Interface variants of an antibody Fv against a Balneolaceae response regulator

The target is a response regulator receiver domain-containing protein from Balneolaceae.

Target sequence: MEVIMAKKIMLVEDDPLLAIVEEKLITKLGYKVVGKAQSGEEALRIISEIDPDIVIMDVQLAGDLDGIETTLQLHEKHQELPVIFLSGDDNAHVLHRAKQAGCIDFLLKPVSLGALSEPLEKAVKTLSSQTNFAA

Starting Fv, numbered sequentially along each chain: VH: EVQLVQSGAEVKKPGASVKVSCKASGYTFTSSRIHWVRQAPGQGLEWIGYISPNNGKTTYRRKFQGRVTMTADTSTSTVYMELSSLRSEDTAVYYCARFGMTPDWGLKAYWGQGTLVTVSS VL: DVQVTQSPSSLSASVGDRVTITCRSSQSIDSTDYISLLSWYLHKPGKAPQLLIYEASKRVSGVPDRFSGSGSGTDFTLTISSLQPEDFATYYCQQVDSYFWTFGQGTKVEIK

Structure prediction before any mutation:
């Protein structure tokens, strides 16, 4: 049996209490959180250093950038990096902005294990497609 | 040296409003939510809601919806909680609080000193 | 909404006693679909609440070893292994889900 390394998750969440909950959900699904940030500015800095496989991005963040603006900037250098948005607000304008920025999925908080499982699997499949074609 | 310093005690009549301030220092003000919690005499702690200072978004416990308004002023690093249509049961000590994350991903909590609001006829 | 119930409401104890406080939540914090946070606070009159334990069993840095938390699902326990003079206070459990904090009604620990 081949040992497959867990996919590396960057978690961007401005609430430390929620970040703990979200990390436990991610870990329970078999993924590894390798970085955490509370702001878009911090996330952009850290992502270049840690090279994560997938980003879980809260739409509301500390600092000047929200998660959607952060993703737009992120994708300037990392266009194929899968992003899953979390939001406490299902406002149609927010959802439209998230779709335009390019995401694997958009999830309404509170996030359940089952709700997070499918988007993460989809992100993993997207990564596998990138590797197969980029080679 | 994270600090949350609140405004002083207030005495109000029923039907009035009160606005309590919480001035933050020692961290990037927009980097975390500010929660408000109160304790009435002889009662337990009661969560009121929070504000995200970076964008002004709020979440309130249903009980307070319609009577509470939280705002943030980034130029002074201060959040405000205003409670309207005061009743005698709103007499309480009101606290602001924030949570932070240590470099090793541990949780830290920081609380203001509390503000006594007394509602009496 | 989530309800969190503490037991007992109050207790009397002497310095050196082992104290146990329980907390029951109306919703599991570690169900198959959801995880939430269970924390314990110490609160004295005229002072701000002090966070002692988060994630059911993790002590905040600087909190003495005599404080320990345990439990899962809906049932949680705070234990003070050897009560000290500064430990006479009211203790609150708290459940945090995505948006909402819910405190228990508190347990007052008084000197016998």
């Amino acid at each position: 049996m081949e040992v497959i390394m867990a996919k590396k998750i960057m978690l961007v969440e401005d609430d430390p209490l929620l970040a703990i909950v979200e990390e436990k959900l991610i870990t329970k699904l078999g993924y590894k959180v390798v970085g955490k940030a509370q702001s878009g500015e911090e996330a952009l800095r850290i992502i270049s250093e840690i090279d994560p496989d997938i980003v879980i991005m809260d739409v509301q963040l500390a600092g000047d950038l929200d998660g959607i603006e952060t993703t737009l900037q992120l994708h300037e250098k990392h266009q194929e990096l899968p992003v899953i948005f979390l939001s406490g607000d299902d406002n149609a304008h927010v959802l439209h902005r998230a779709k335009q920025a390019g995401c694997i999925d958009f999830l309404l908080k509170p996030v359940s294990l089952g709700a997070l499982s499918e988007p993460l699997e989809k992100a993993v499949k997207t990564l596998s497609s990138q590797t197969n074609f980029a080679a | 040296e994270v600090q949350l310093v609140q405004s002083g005690a207030e005495v109000k009549k029923p039907g009035a409003s009160v606005k309590v301030s919480c001035k933050a220092s020692g961290y990037t003000f927009t980097s975390s939510r500010i929660h408000w919690v109160r304790q009435a005499p002889g009662q337990g702690l009661e969560w009121i809601g929070y504000i995200s200072p970076n964008n002004g978004k709020t979440t309130y416990r249903r009980k307070f919806q319609g009577r509470v308004t939280m705002t943030a002023d980034t130029s002074t690093s201060t959040v405000y909680m205003e409670l309207s249509s005061l009743r005698s049961e709103d007499t309480a000590v009101y606290y602001c609080a924030r949570f932070g994350m240590t470099p090793d991903w541990g949780l830290k909590a920081y609380w203001g000193q509390g503000t006594l609001v007394t509602v009496s006829s | 909404d989530v309800q969190v119930t503490q037991s007992p409401s109050s207790l009397s104890a002497s310095v050196g006693d082992r104290v146990t406080i329980t907390c029951r939540s109306s919703q599991s914090i570690d169900s198959t679909d959801y995880i939430s946070l269970l924390s314990w606070y110490l609160h004295k009159p005229g002072k701000a609440p002090q966070l002692l334990i988060y994630e059911a069993s993790k002590r905040v840095s600087g909190v003495p070893d005599r404080f320990s938390g345990s439990g899962s699902g809906t049932d949680f326990t705070l234990t003070i292994s050897s009560l000290q003079p500064e430990d006479f206070a009211t203790y609150y459990c708290q459940q945090v889900d995505s948006y909402f904090w819910t405190f228990g009604q508190g347990t007052k620990v008084e000197i016998k």

All structures and effects on binding are a prediction model's estimates, presumably sensible but never measured.

Mutant 1. The swaps are heavy-chain S to D at position 31 and light-chain D to A at position 33. The S31 backbone hydrogen-bonds to target Q38, while D33 grazes target S112, L113 and G114. The pair is predicted to diminish binding sharply relative to the start, which remains the current lead. No reliable pose emerges to show whether the added or the removed carboxylate matters more.

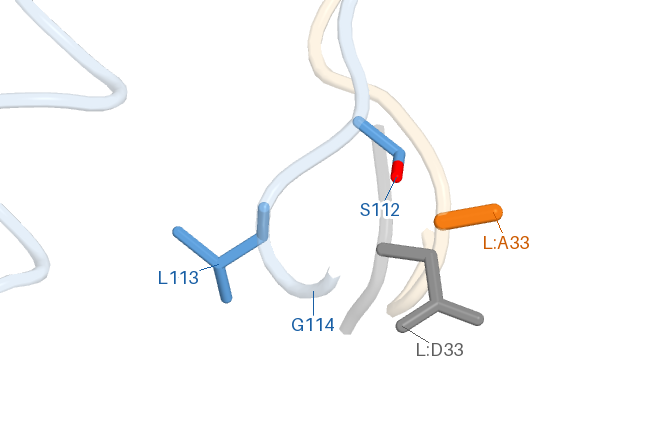
Light-chain D to A at position 33 beside target S112, L113 and G114, with the old side chain gray, the new one orange and target residues blue. Each close-up shows one of several predicted models, with close polar atoms joined by dashes; some don't hold up in repeat predictions, and the text doesn't count them.

Mutant 2. Heavy-chain K to F at position 57 accompanies light-chain Y to G at position 34. K57 rests against target Q60; Y34 has no persistent target contact. These swaps are predicted to destabilize the complex greatly. The binding geometry is unresolved, but phenylalanine may suit a polar neighbor poorly, or glycine may loosen CDR-L1.

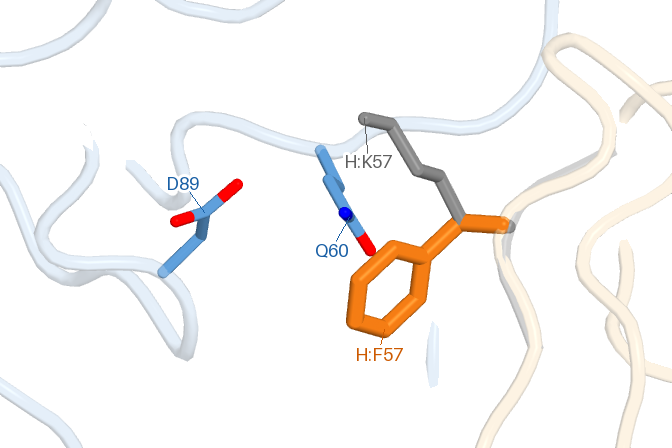
Heavy-chain K to F at position 57, overlaid on the earlier pose near target Q60 and D89.

Mutant 3. The light chain takes I to L at position 35 and Y to I at position 99. I35 lies against target helix residues V21, K24 and L25, and Y99 against target P110. The combination is predicted to diminish binding. Its contacts are uncertain; since both new residues are nonpolar, altered shape is a plausible cause.

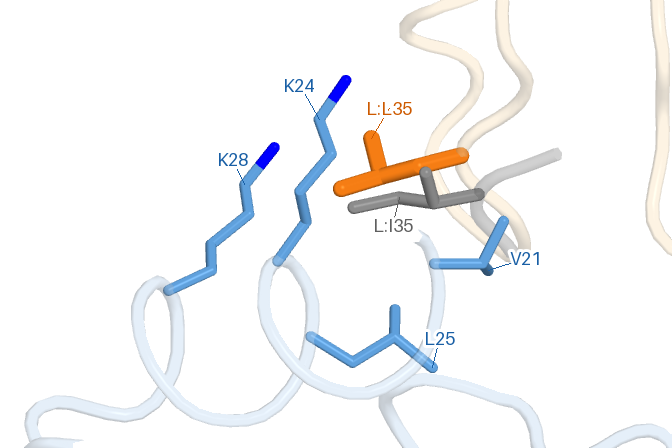
Light-chain I to L at position 35, with target V21, K24, L25 and K28.

Mutant 4. Light-chain D to A at position 33 is paired with light-chain L to D at position 37. D33 skims target residues 112–114, while L37 covers target L17, I20 and V21. Binding is predicted to diminish severely, with no dependable pose. Burying a charge on this hydrophobic patch is probably costly, although the alanine, shared with mutant 1, may also contribute.

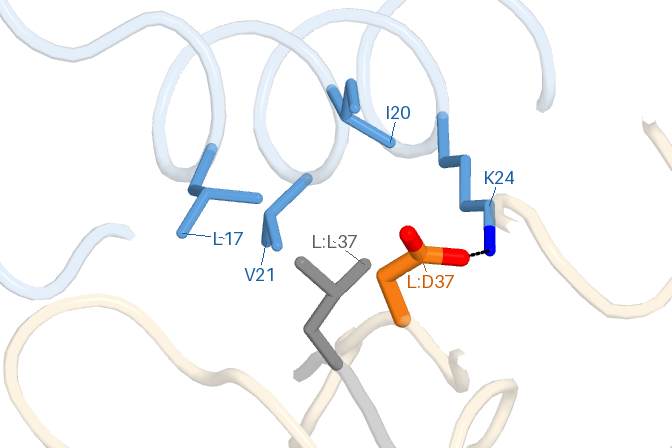
Light-chain L to D at position 37, with target L17, I20, V21 and K24.

Mutant 5. Heavy-chain M to N at position 101 and L to Y at position 107 both alter CDR-H3. M101 touches target P16 and K36; L107 touches target P16, L17 and I20. The model predicts a strongly destabilized complex and cannot place the Fv reliably. Asparagine may give up nonpolar contact, and tyrosine may crowd the helix.

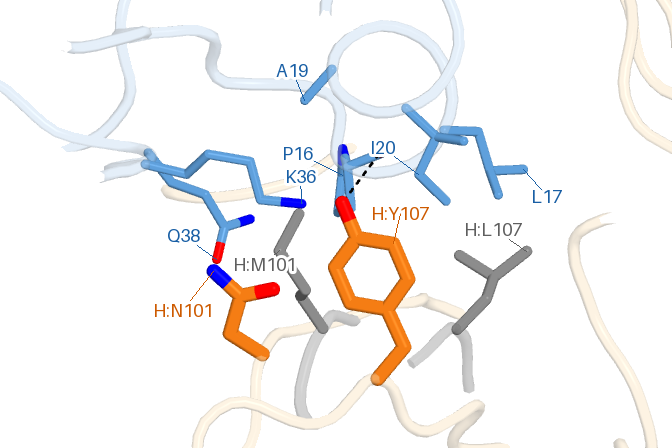
Heavy-chain M to N at position 101 and L to Y at position 107, near target P16, L17, I20 and K36.

Mutant 6. The sole swap is light-chain D to G at position 97, a CDR-L3 site without consistent target contact. It is predicted to diminish binding, and the pose becomes uncertain. Contacts do not explain this; glycine perhaps makes the loop too flexible.

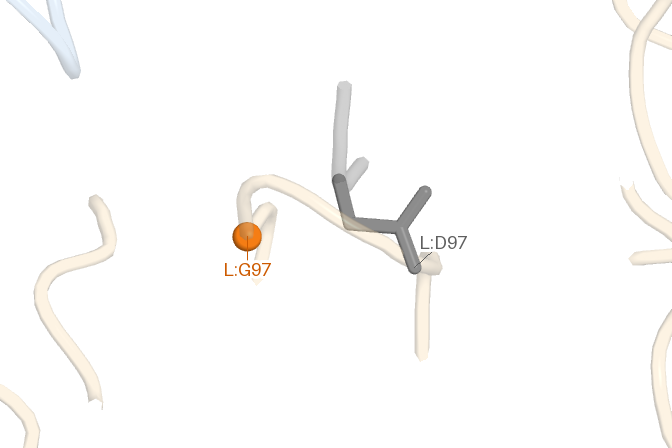
Light-chain D to G at position 97, with no target residue close enough to draw.

Mutant 7. The heavy chain receives F to V at position 99 and W to Y at position 105. F99 meets target L17, and W105 lies on target G35 and K36. Predicted binding is essentially unchanged, so the current lead stays. V99 still reaches L17, Y105 only brushes K36, and light-chain Y99 gains contact with target L18, possibly offsetting the smaller ring.

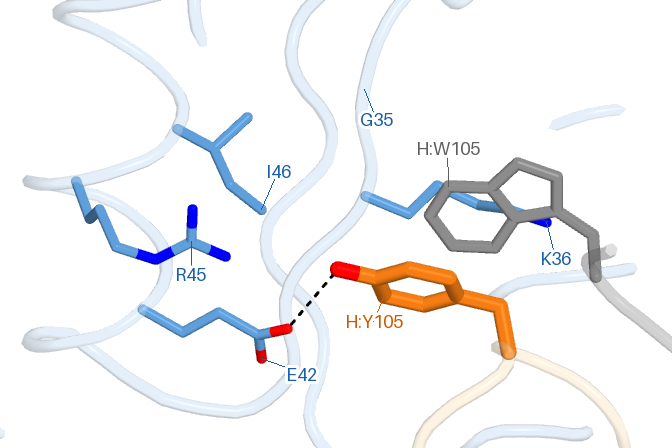
Heavy-chain W to Y at position 105, near target G35 and K36.

Mutant 8. The heavy-chain swaps are N to R at position 54 and M to L at position 101. N54, in CDR-H2, hydrogen-bonds to the target L61 backbone and touches A62; M101 contacts target P16 and K36. Together they are predicted to boost binding, making this mutant the current lead. R54 keeps the hydrogen bond and spans target Q60, L61 and A62, while L101 meets target P16 and Q38. Arginine's reach or leucine's compact nonpolar shape could account for the gain.

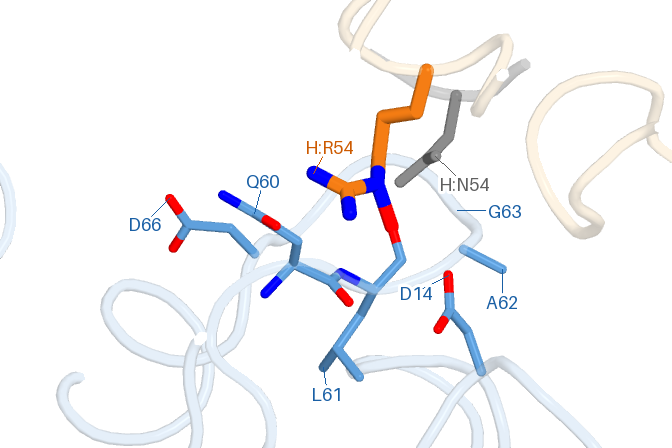
Heavy-chain N to R at position 54, near target D14, Q60, L61 and A62.

Mutant 9. Heavy-chain R to N at position 54 joins light-chain F to P at position 100. R54 lies along target residues 60–62, whereas F100 has no lasting target contact. The swaps are predicted to destabilize the complex markedly, leaving no clear pose. Because the starting Fv is modelled bound with N54, distortion of CDR-L3 by proline plausibly adds to any cost of losing arginine.

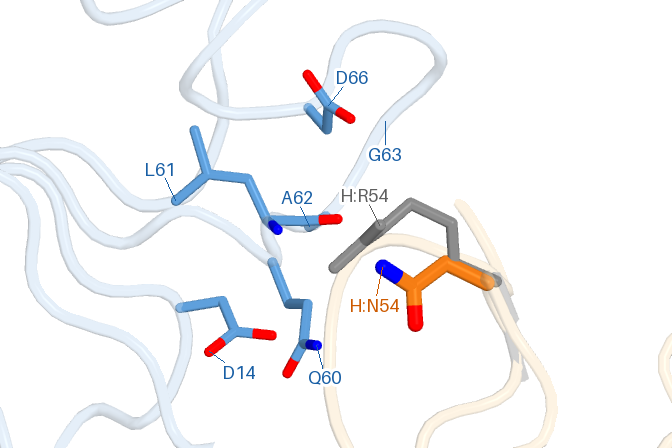
Heavy-chain R to N at position 54, overlaid on the earlier pose near target D14, Q60, L61 and A62.

Mutant 10. This mutant combines heavy-chain R to G at position 54 with light-chain D to Y at position 33. In the current lead, R54 hydrogen-bonds to the target backbone at L61, and D33 does so at L113 and G114. Greatly diminished binding is predicted. New contacts cannot be assigned, but both polar anchors may be disrupted.

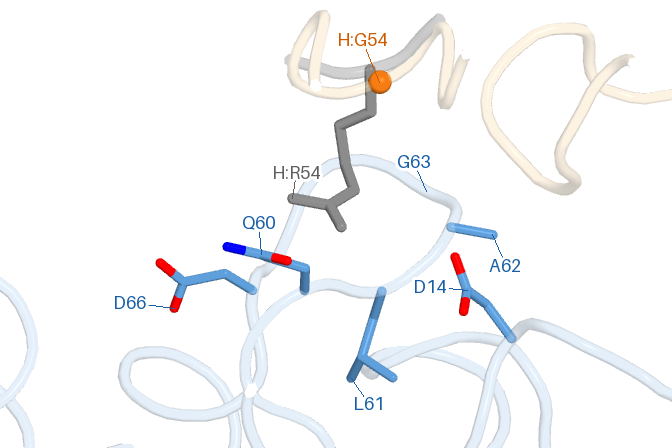
Heavy-chain R to G at position 54, superimposed on the earlier pose near target Q60, L61 and A62.

Mutant 11. Heavy-chain F to V at position 99 comes with light-chain T to W at position 32. F99 now contacts target P16 and L17; T32 lightly touches target K28 and L113. The pair is predicted to destabilize the complex severely, and its placement is unreliable. Valine is tolerated in mutant 7, suggesting that the bulky tryptophan interferes, though the backgrounds differ.

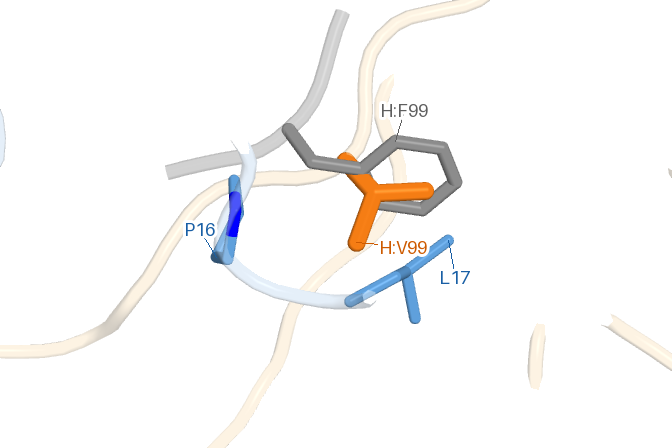
Heavy-chain F to V at position 99, with target P16 and L17.

Mutant 12. The heavy chain takes S to N at position 31 and K to H at position 57. S31 now only grazes target A62, as K57 does target Q60 and G88. This mutant is predicted to diminish binding. It has no well-defined pose, and such marginal contacts offer little explanation.

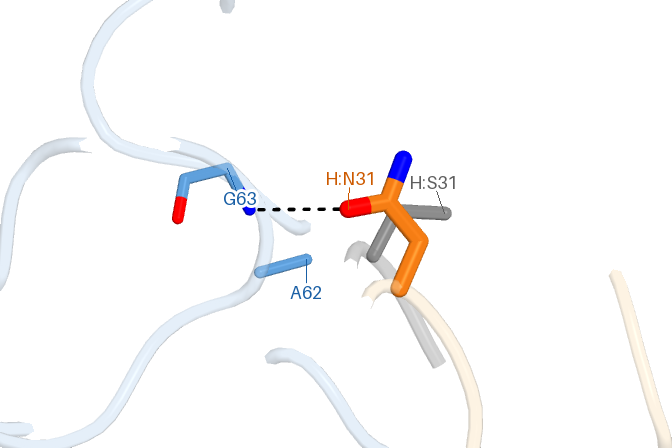
Heavy-chain S to N at position 31, with target A62 and G63.

Mutant 13. Light-chain S to V at position 98 and Y to T at position 99 alter CDR-L3, where S98 contacts target P110 and Y99 now contacts target K109. The swaps are predicted to stabilize the complex, and both enter the current lead. V98 touches target L18, V21 and P110, while T99 makes no regular contact. Heavy-chain L101 gains target I20, light-chain Y54 loses it, and heavy-chain L107 loses target L17. Valine plausibly fills a hydrophobic niche, but its effect is not separated from threonine's.

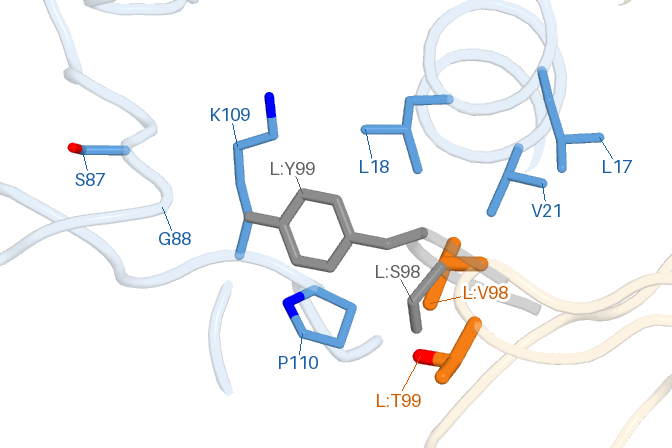
Light-chain S to V at position 98 and Y to T at position 99, near target L18, V21, K109 and P110.

Mutant 14. Light-chain E to D at position 55 shortens a CDR-L2 residue that touches target I20 and forms a salt bridge with target K24. This single swap is predicted to boost binding and is carried forward. D55 keeps the bridge and rests against K24 instead of I20. The shorter side chain may hold the charge pair with less conformational cost.

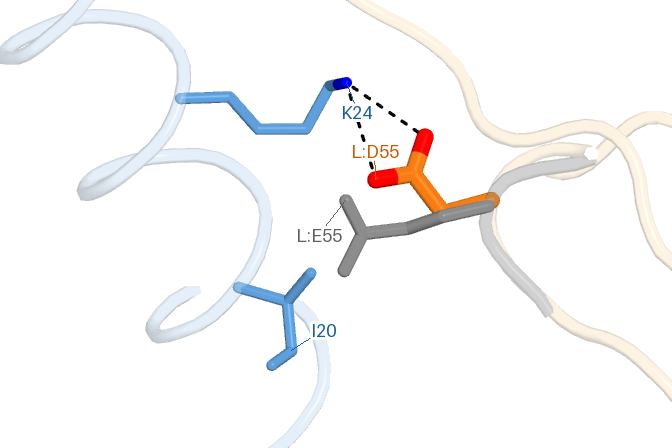
Light-chain E to D at position 55, with target I20 and K24.

Mutant 15. Heavy-chain T to Y at position 28 and R to H at position 33 replace CDR-H1 residues that brush target A62 and D15, respectively. Predicted stability is about the same, and neither swap is kept. Y28 settles against target A62 and G63, while H33 remains marginal at D15. Light-chain D33 and V98 lose packing against target S112 and V21, respectively, perhaps cancelling any gain.

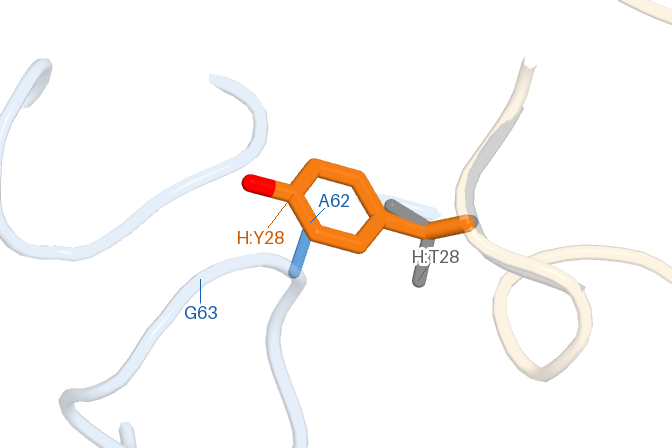
Heavy-chain T to Y at position 28, with target A62 and G63.

Mutant 14 ranks highest overall, and its accumulated swaps are predicted to boost binding greatly over the start. It carries heavy-chain R54 and L101 with light-chain D55, V98 and T99.

Final sequence: VH: EVQLVQSGAEVKKPGASVKVSCKASGYTFTSSRIHWVRQAPGQGLEWIGYISPRNGKTTYRRKFQGRVTMTADTSTSTVYMELSSLRSEDTAVYYCARFGLTPDWGLKAYWGQGTLVTVSS VL: DVQVTQSPSSLSASVGDRVTITCRSSQSIDSTDYISLLSWYLHKPGKAPQLLIYDASKRVSGVPDRFSGSGSGTDFTLTISSLQPEDFATYYCQQVDVTFWTFGQGTKVEIK

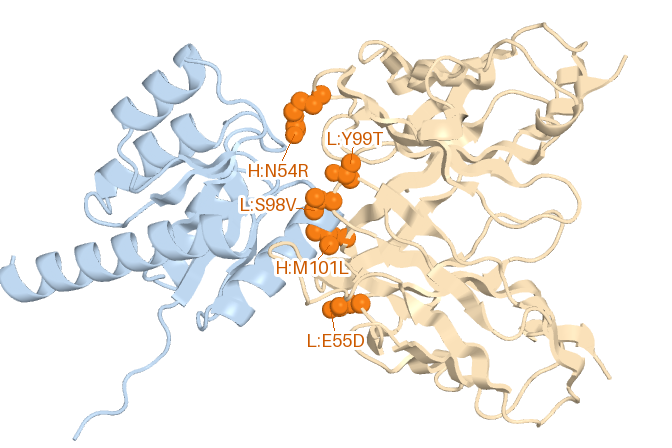
The final complex, with the target pale blue, the Fv pale orange and side chains differing from the start as orange spheres.

The predictions favor nonpolar coverage of the target helix from P16 to L25, supplied by heavy-chain F99, L101 and L107 and light-chain I35, L37, V96 and V98. Heavy-chain W105 extends this surface over target A19 and K36–Q38. Around it, they favor a long basic residue at heavy-chain 54, which pairs with target D14 in the final model, and a short acid at light-chain 55 for target K24. They also favor keeping light-chain D33, which hydrogen-bonds to target S112–G114.

The predictions disfavor glycine at light-chain 97. Paired swaps suggest, less firmly, avoiding charged or polar groups in the hydrophobic center, glycine or proline substitutions in the binding loops, and larger residues at heavy-chain 31 or light-chain 32.